The target was the BFN domain-containing protein of a Planctomycetaceae bacterium.

Target sequence: MNGPAVNSRAFRIGFLAALETDDKAFVAGLLVTNRYGRPLEFQCTSPVRPTHAQQLLYGQTLRPFLLGELMGRALLDRLGSPPDLLVTDNEDILDLRHHIAIPMALVEPQADDPATATTAPPLGRVRMGQRILSIHSAHESDIAALHHGATQVTADADLQEPIERVRQALAETLQGHQSGNPSGTRS

Starting minibinder sequence: MPGPAVLTFAVEPEPGLFRFRLEVDGEVYEELVRVPRSEYRTNGELIRVLRRIIVEEWAEWERQRA

Predicted starting complex, target first:
């Protein structure tokens, strides 16, 4: 074994997303794939509803706590095999990195940044497939996992697309729950 | 703040076989679920089938505890 999460072993990527419902509940989902995007594990949480008092007491820390520490950790703790890299498009979810050892990355909203016209992206950013990913600034060593991931995925991979698939699955699951209420199924 | 319930589907080595695990309030329900290849052809279709099974298993689990 040449070290944790590296070398000739099959590379696994986790995609963590969350959704807020109209009635102020949050759900989270995690999809783990191989380097080709084939699903290996899929998870979701039940809805979590913070009370009004909790919203006031946590203030700006509520979303990082709920999405990262509470829900994200719950998913990871029940995962059969940890991913080598955990990817999200939600900055509140990225805060989970403070509580776990798995390297994390944030998918940048747009790939065509004029500053990336050079041959090298700024520190803390790596091009992976068709996207630019960034690390949590407090965890500079995570950049090594992004560089490794860049060698594993194809140049045409879109690492935002699996995140959207997770969000779509969460939305459809919530619609099933909501429409299961007889009073909520009218058209 | 108590943590959420978590449902997990994991791909088993045998084709079409998946491990389902539901953990609620420290209780764990786990079983092997068979999804025939005829029910999905793409990775997207597989996720939709597993999601449907999650909703059905959750509802059944709730009825048994009522």
């Amino acid at each position: 074994m040449n070290g944790p999460a590296v070398n000739s072993r099959a590379f696994r990527i986790g995609f963590l997303a969350a959704l807020e419902t109209d009635d102020k509940a949050f759900v989270a989902g995690l999809l783990v794939t191989n380097r080709y995007g084939r699903p290996l594990e899929f998870q979701c949480t039940s809805p979590v509803r913070p009370t009004h008092a909790q919203q006031l007491l946590y203030g700006q820390t509520l979303r990082p706590f709920l999405l990262g520490e509470l829900m994200g950790r719950a998913l990871l703790d029940r995962l059969g095999s940890p991913p080598d890299l955990l990817v999200t498009d939600n900055e509140d979810i990225l805060d989970l990195r403070h509580h776990i050892a798995i390297p994390m990355a944030l998918v940048e909203p747009q790939a065509d940044d004029p500053a990336t016209a050079t041959t090298a992206p700024p520190l803390g950013r790596v091009r992976m497939g068709q996207r630019i990913l960034s690390i949590h600034s407090a965890h500079e060593s995570d950049i090594a996992a992004l560089h490794h991931g860049a060698t594993q995925v194809t140049a045409d991979a879109d690492l935002q697309e699996p995140i959207e698939r997770v969000r779509q699955a969460l939305a459809e699951t919530l619609q099933g729950h909501q429409s299961g209420n007889p009073s909520g199924t009218r058209s | 703040m108590p943590g959420p319930a978590v449902l997990t589907f994991a791909v088993e080595p045998e084709p079409g076989l998946f491990r389902f695990r539901l953990e609620v309030d420290g209780e764990v329900y786990e079983e092997l679920v068979r999804v025939p290849r005829s029910e999905y052809r793409t990775n997207g279709e597989l996720i939709r089938v597993l999601r449907r099974i999650i909703v059905e298993e959750w509802a059944e689990w709730e009825r048994q505890r009522a």

All structures and changes in binding were predicted by computation, and none was confirmed by measurement.

The first candidate carried M1G/F9R. In the binder's N-terminal loop, M1 had rested against target Q54, F65, L66 and L70, while F9, in its first strand, had shared a backbone hydrogen bond with target F42. The model indicated a greatly weakened interface, and the starting design remained the reference. The candidate could not be placed reliably on the target. Stripping a side chain from a mostly nonpolar patch or adding a charge beside F42 could each have been responsible.

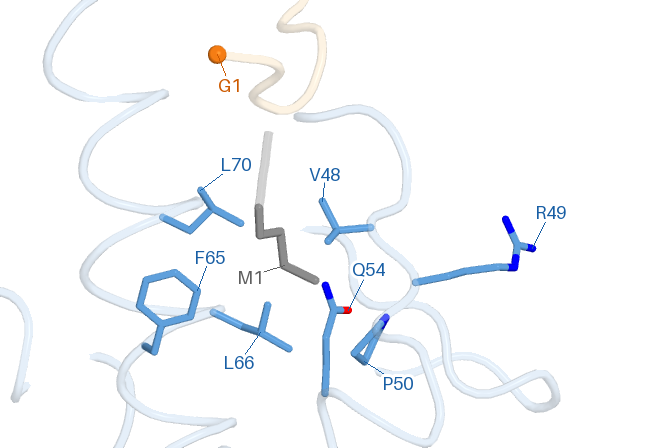
M1G, laid onto the earlier design's pose, near target Q54, F65, L66 and L70, with the old side chain gray, the new residue orange and target residues blue. Each close-up shows one of several predicted models, with close polar atoms joined by dashes; the description keeps to bonds found in a majority of the models.

T8Y/V11M altered the same binder strand. T8 had hydrogen-bonded to target Q43, and V11 had met target L40 through both backbone pairing and packing. Predicted binding deteriorated sharply, and the pair was dropped. No dependable bound arrangement emerged. Both substitutions removed β-branched residues, which favor extended strands, and introduced longer side chains, but their effects could not be separated.

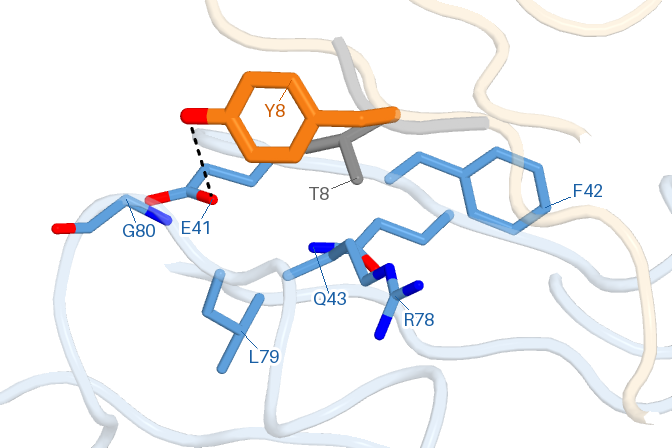
T8Y beside target E41, F42, Q43 and R78.

In P2A/N43K, binder P2 had only grazed target L70, whereas N43, in the binder's helix, had lain against target R38 and P39. The modelled hold on the target was essentially unchanged, and the reference stood. A2 made no lasting contact, and K43 kept only P39. Neither original side chain appeared essential in this setting.

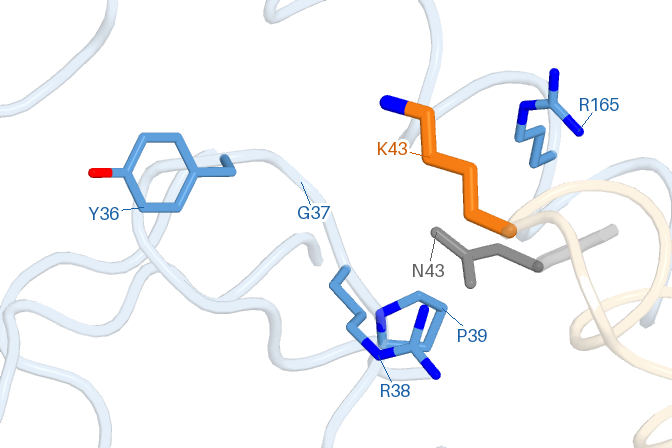
N43K near target Y36, G37, R38, P39 and R165.

P4M replaced a binder loop proline that had touched target T45, V48 and A74. The candidate was predicted to be tighter than the reference and took its place. M4 retained T45 and V48 but not A74. Binder M1 shifted from target Q54 and L66 toward V48, and binder L50 gained target F42. A flexible nonpolar side chain may have let the loop settle more comfortably, although the contacts showed no simple gain.

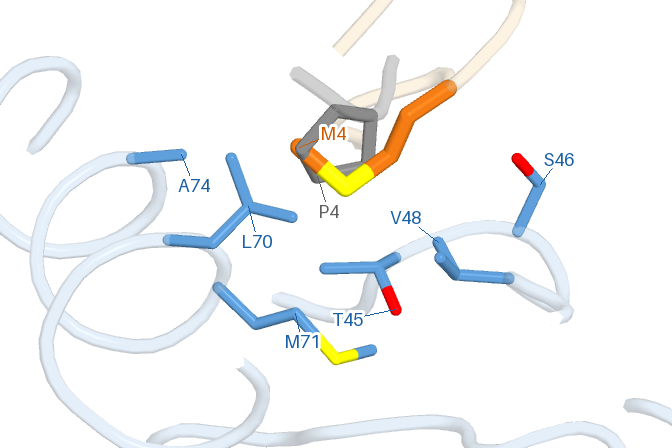
P4M among target T45, V48, L70, M71 and A74.

L50M changed the binder helix residue that now leaned on target F42. According to the model, it strengthened the interface, and it was carried forward with P4M. M50 lay against target P39, while binder N43 gained a hydrogen bond to target R38 and binder W58 reached target P47. The unbranched methionine probably allowed the helix to seat better along its length.

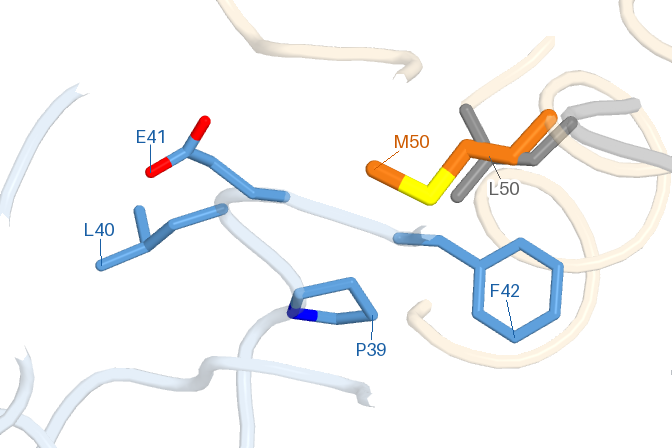
L50M facing target P39, L40, E41 and F42.

V11A shortened the binder strand residue that both paired with and pressed against target L40. Computed binding remained comparable, and valine was retained. A11 kept the backbone hydrogen bond but lost the packing, while binder R51 and I54 picked up target T173 and C44, respectively. The main chain seemed to matter more here than the side chain, though the added helix contacts may have offset a loss.

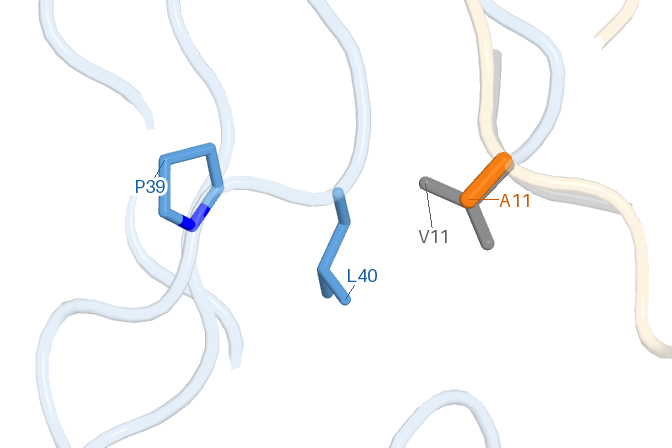
V11A next to target P39 and L40.

A5H/F9Y enlarged two binder residues that had engaged the target through their backbones, A5 with S46 and F9 with F42. The predicted hold loosened greatly, and neither substitution was kept. The hydrogen bonds survived, and H5 added packing against S46, but binder M50, R51 and W58 lost target P39, A169 and S46, respectively. Extra bulk along the paired segment may have displaced the helix, with either substitution a possible cause.

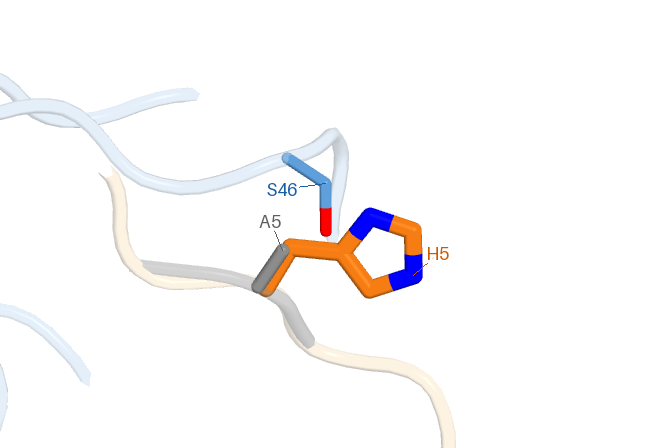
A5H alongside target S46.

L46Y exchanged a binder helix leucine that had sat against target R38 and P39. It was flagged as probably looser than the reference in the prediction, and was set aside. Y46 touched only P39. The hydrogen bond from binder N43 to target R38 disappeared, as did the contacts of binder M50 with P39 and R51 with target A169. The aromatic ring was plausibly too large to let the helix lie as before.

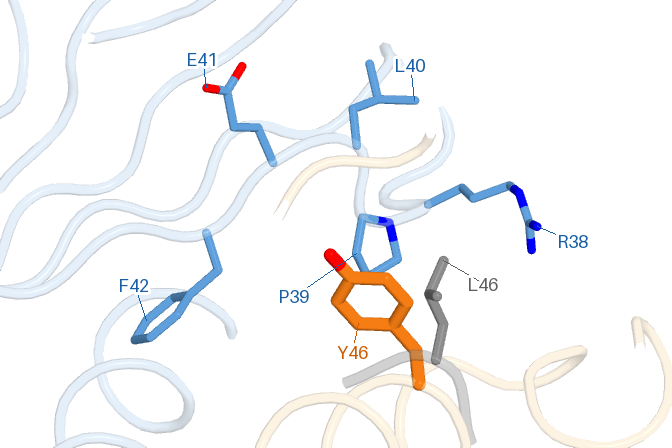
L46Y by the target segment from R38 to F42.

T8S/V11P returned to the binder residues that hydrogen-bonded with target Q43 and L40. The model reported a far weaker interface, so the reference was unchanged. It gave no trustworthy placement of the binder. Proline lacks an amide hydrogen and fits poorly in a paired strand, which made it the likelier culprit at a position that had tolerated alanine. A contribution from serine could not be excluded.

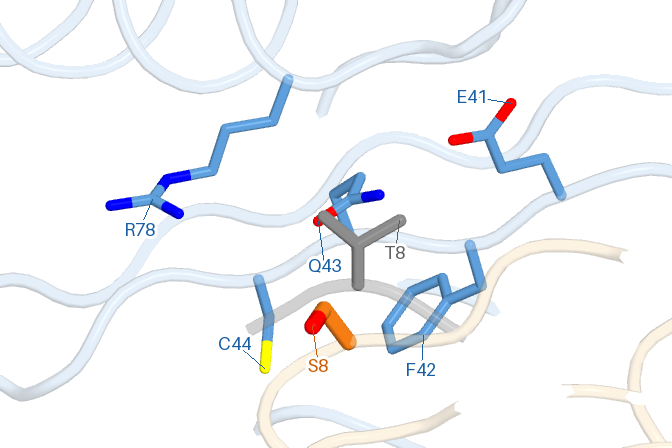
T8S opposite target E41, F42, Q43 and C44.

M4Q put a polar side chain of similar length in place of the binder methionine that covered target T45 and V48. Predicted binding deteriorated, and methionine stayed. Q4 held V48 but lost T45, and new contacts elsewhere, including those of binder V6 with target A74 and L75, did not compensate. An amide is costly to withdraw from water, which suggested that this site rewarded methionine's nonpolar character more than its length.

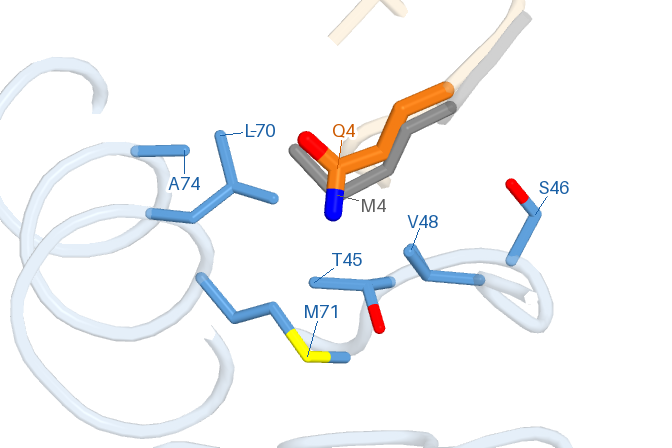
M4Q amid target T45, V48, L70, M71 and A74.

M1Y/F9A changed binder M1, which by now touched target V48 and L70, and binder F9, whose only contact was its backbone bond to target F42. The computed hold tightened, and this candidate became the reference. Y1 preserved the packing and added a hydrogen bond to target Q54, while A9 maintained the strand pairing. Binder V6 gained target A74 and L75, and binder I47 gained target L31. Tyrosine may have suited a nonpolar patch with a polar rim, and alanine may have relieved crowding, but neither was tested alone.

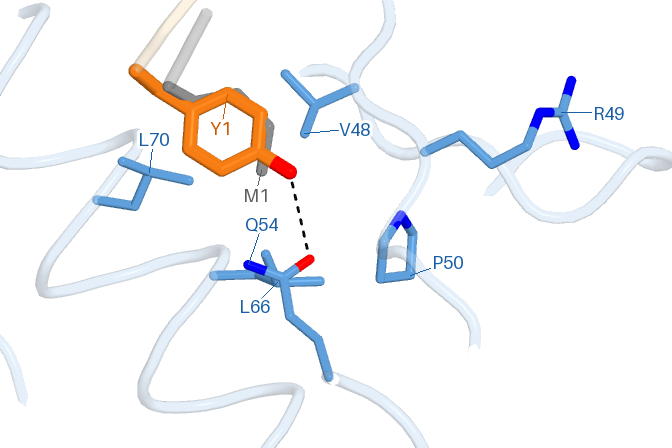
M1Y near target V48, P50, Q54, L66 and L70.

E23D shortened an acidic residue in the binder's second strand that had formed a salt bridge with target R78 and lain against it. The prediction was about indistinguishable from that for the reference, which kept glutamate. D23 preserved both interactions, presumably because the long, flexible arginine could accommodate a shorter partner.

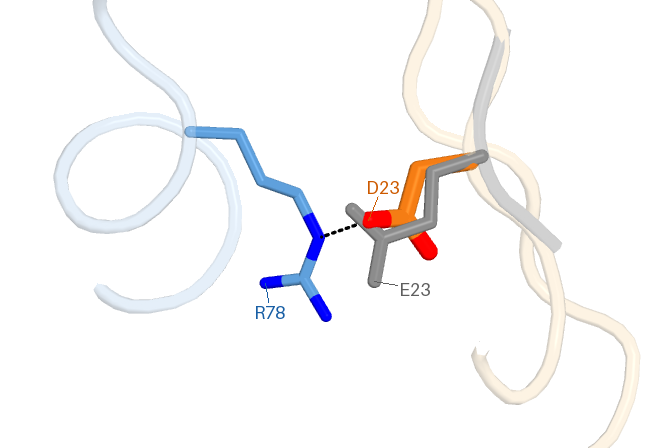
E23D with target R78.

V6D placed a carboxylate in the binder's first strand, where valine had nestled against target A74, L75 and R78. In the model the interface weakened drastically, and the substitution was rejected. No credible complex was obtained. Despite the nearby arginine, the site probably behaved as a nonpolar pocket in which burying a charge was costly. Aspartate's low preference for strands may have added to the penalty.

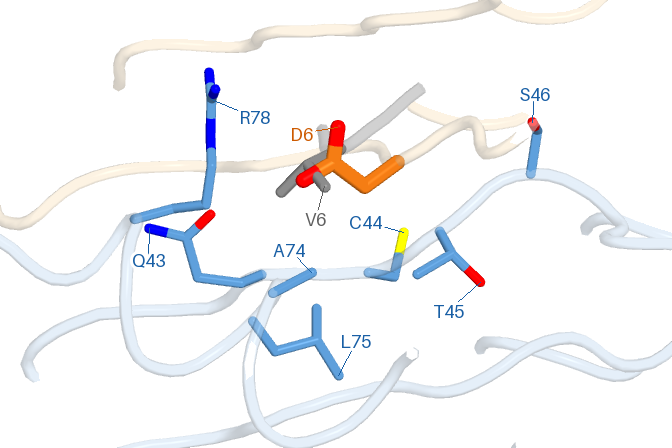
V6D surrounded by target Q43, T45, A74, L75 and R78.

P2S/A9V involved binder P2, which had no persistent partner, and A9, which paired with the backbone of target F42. Expected binding remained comparable, and the pair was not adopted. S2 stayed unengaged and V9 kept the backbone bond, although binder T8 lost its contact with target E41. Position 9 apparently had room for a small branched side chain.

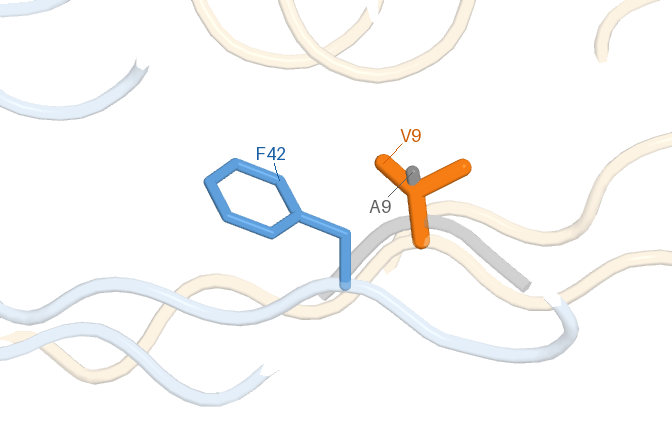
A9V across from target F42.

L7F/A10L enlarged two binder strand residues. L7 had paired with and rested on target C44, and A10 had touched target E41. The predicted hold was about the same, leaving the reference in place. F7 extended to target T45 and S46, and L10 still met E41. However, binder V6 lost target A74 and L75, and binder M50 lost target P39, so local gains may have been cancelled elsewhere.

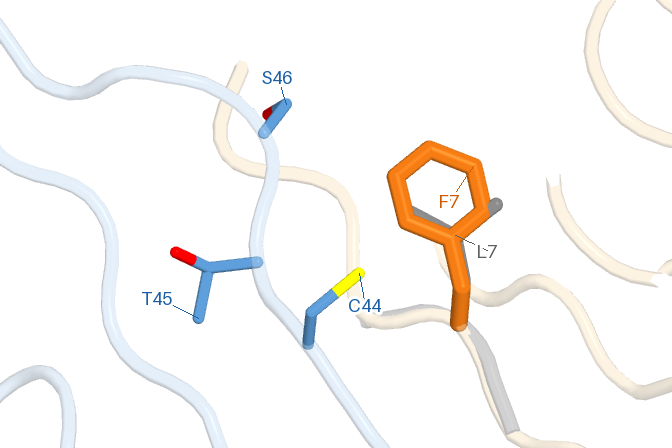
L7F along target C44, T45 and S46.

In R21Y/M50Q, R21 of the binder's second strand had only brushed target R78, while binder M50 by then spanned target P39, L40, E41 and F42. The model rated the candidate roughly level with the reference, and it was not carried forward. Y21 settled against R78, and Q50 kept F42 while hydrogen-bonding to the backbone of L40. These interactions may have repaid the loss of methionine's broader packing.

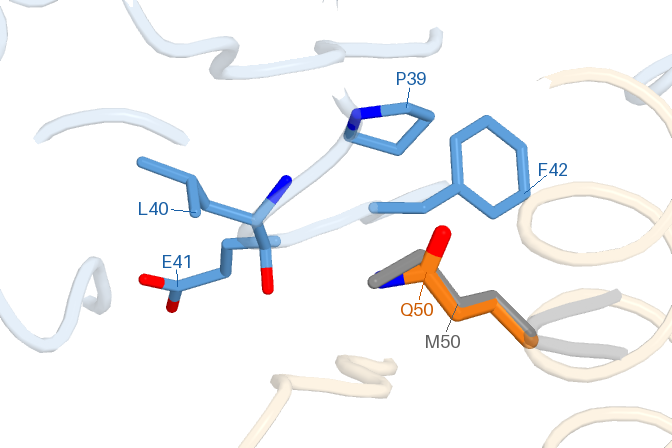
M50Q beside target P39, L40, E41 and F42.

R21L/R51M removed two binder arginines. R21 had been marginal to target R78, but R51, in the helix, had contacted target A169, E172 and T173 and formed a salt bridge with E172. The modelled interface stayed about as strong, and the reference was retained. L21 found no stable partner, while M51 kept its packing on A169 and E172. The salt bridge therefore seemed dispensable, as ion pairs near solvent often are.

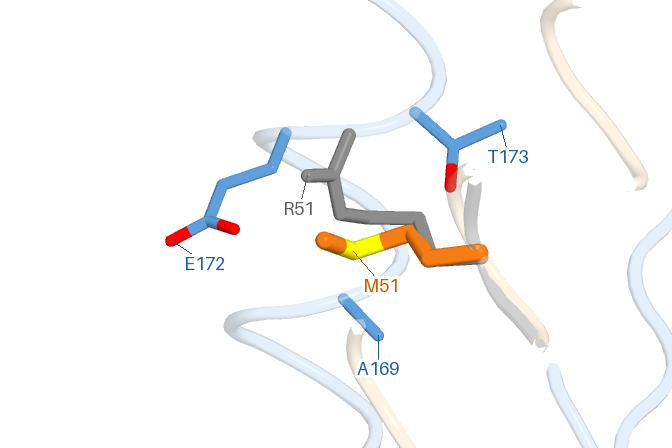
R51M facing target A169, E172 and T173.

The best design overall was M1Y/P4M/F9A/L50M. It was predicted to bind far better than the starting design, with a confidently modelled interface.

Final sequence: YPGMAVLTAAVEPEPGLFRFRLEVDGEVYEELVRVPRSEYRTNGELIRVMRRIIVEEWAEWERQRA

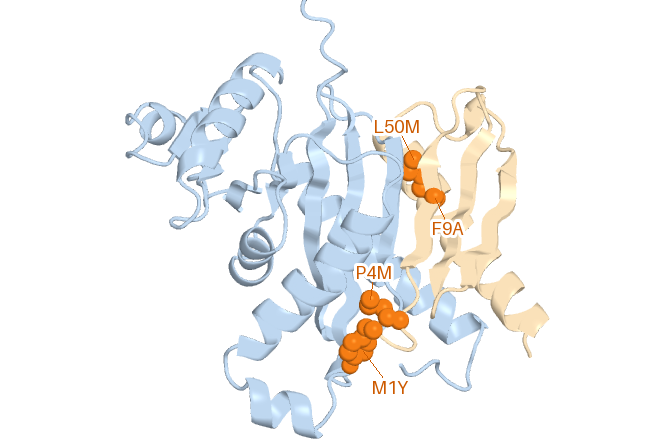
The whole final complex, with the target pale blue, the binder pale orange and the side chains that differ from the start as orange spheres.

The predictions favored a binder that paired its backbone with the target's strand and adjoining loop, through binder positions 5, 7, 9 and 11 opposite target S46, C44, F42 and L40. Small side chains sufficed for most of this pairing, with alanine at 5 and alanine or valine at 9 and 11, while position 7 accepted leucine or phenylalanine. Between them, binder T8 supplied a hydrogen bond to target Q43. The clearest side-chain preferences were nonpolar: methionine at 4 against target T45 and V48, and valine at 6 against target A74 and L75. Tyrosine at 1, reaching target Q54, was favored in combination with alanine at 9.

The binder's helix formed the other part of the interface. Leucine was preferred to tyrosine at 46, beside target R38 and P39, and methionine to leucine at 50, where glutamine was also tolerated alongside R21Y. Binder I47, I54 and W58 added packing but were never varied, and positions 2, 21, 23, 43 and 51 accepted the replacements tried.

The predictions argued against aspartate at 6, glutamine at 4 and tyrosine at 46. They also strongly disfavored the pairs M1G/F9R, A5H/F9Y, T8Y/V11M and T8S/V11P, which together suggested avoiding large polar side chains at 9 and substitutions likely to distort the paired strand.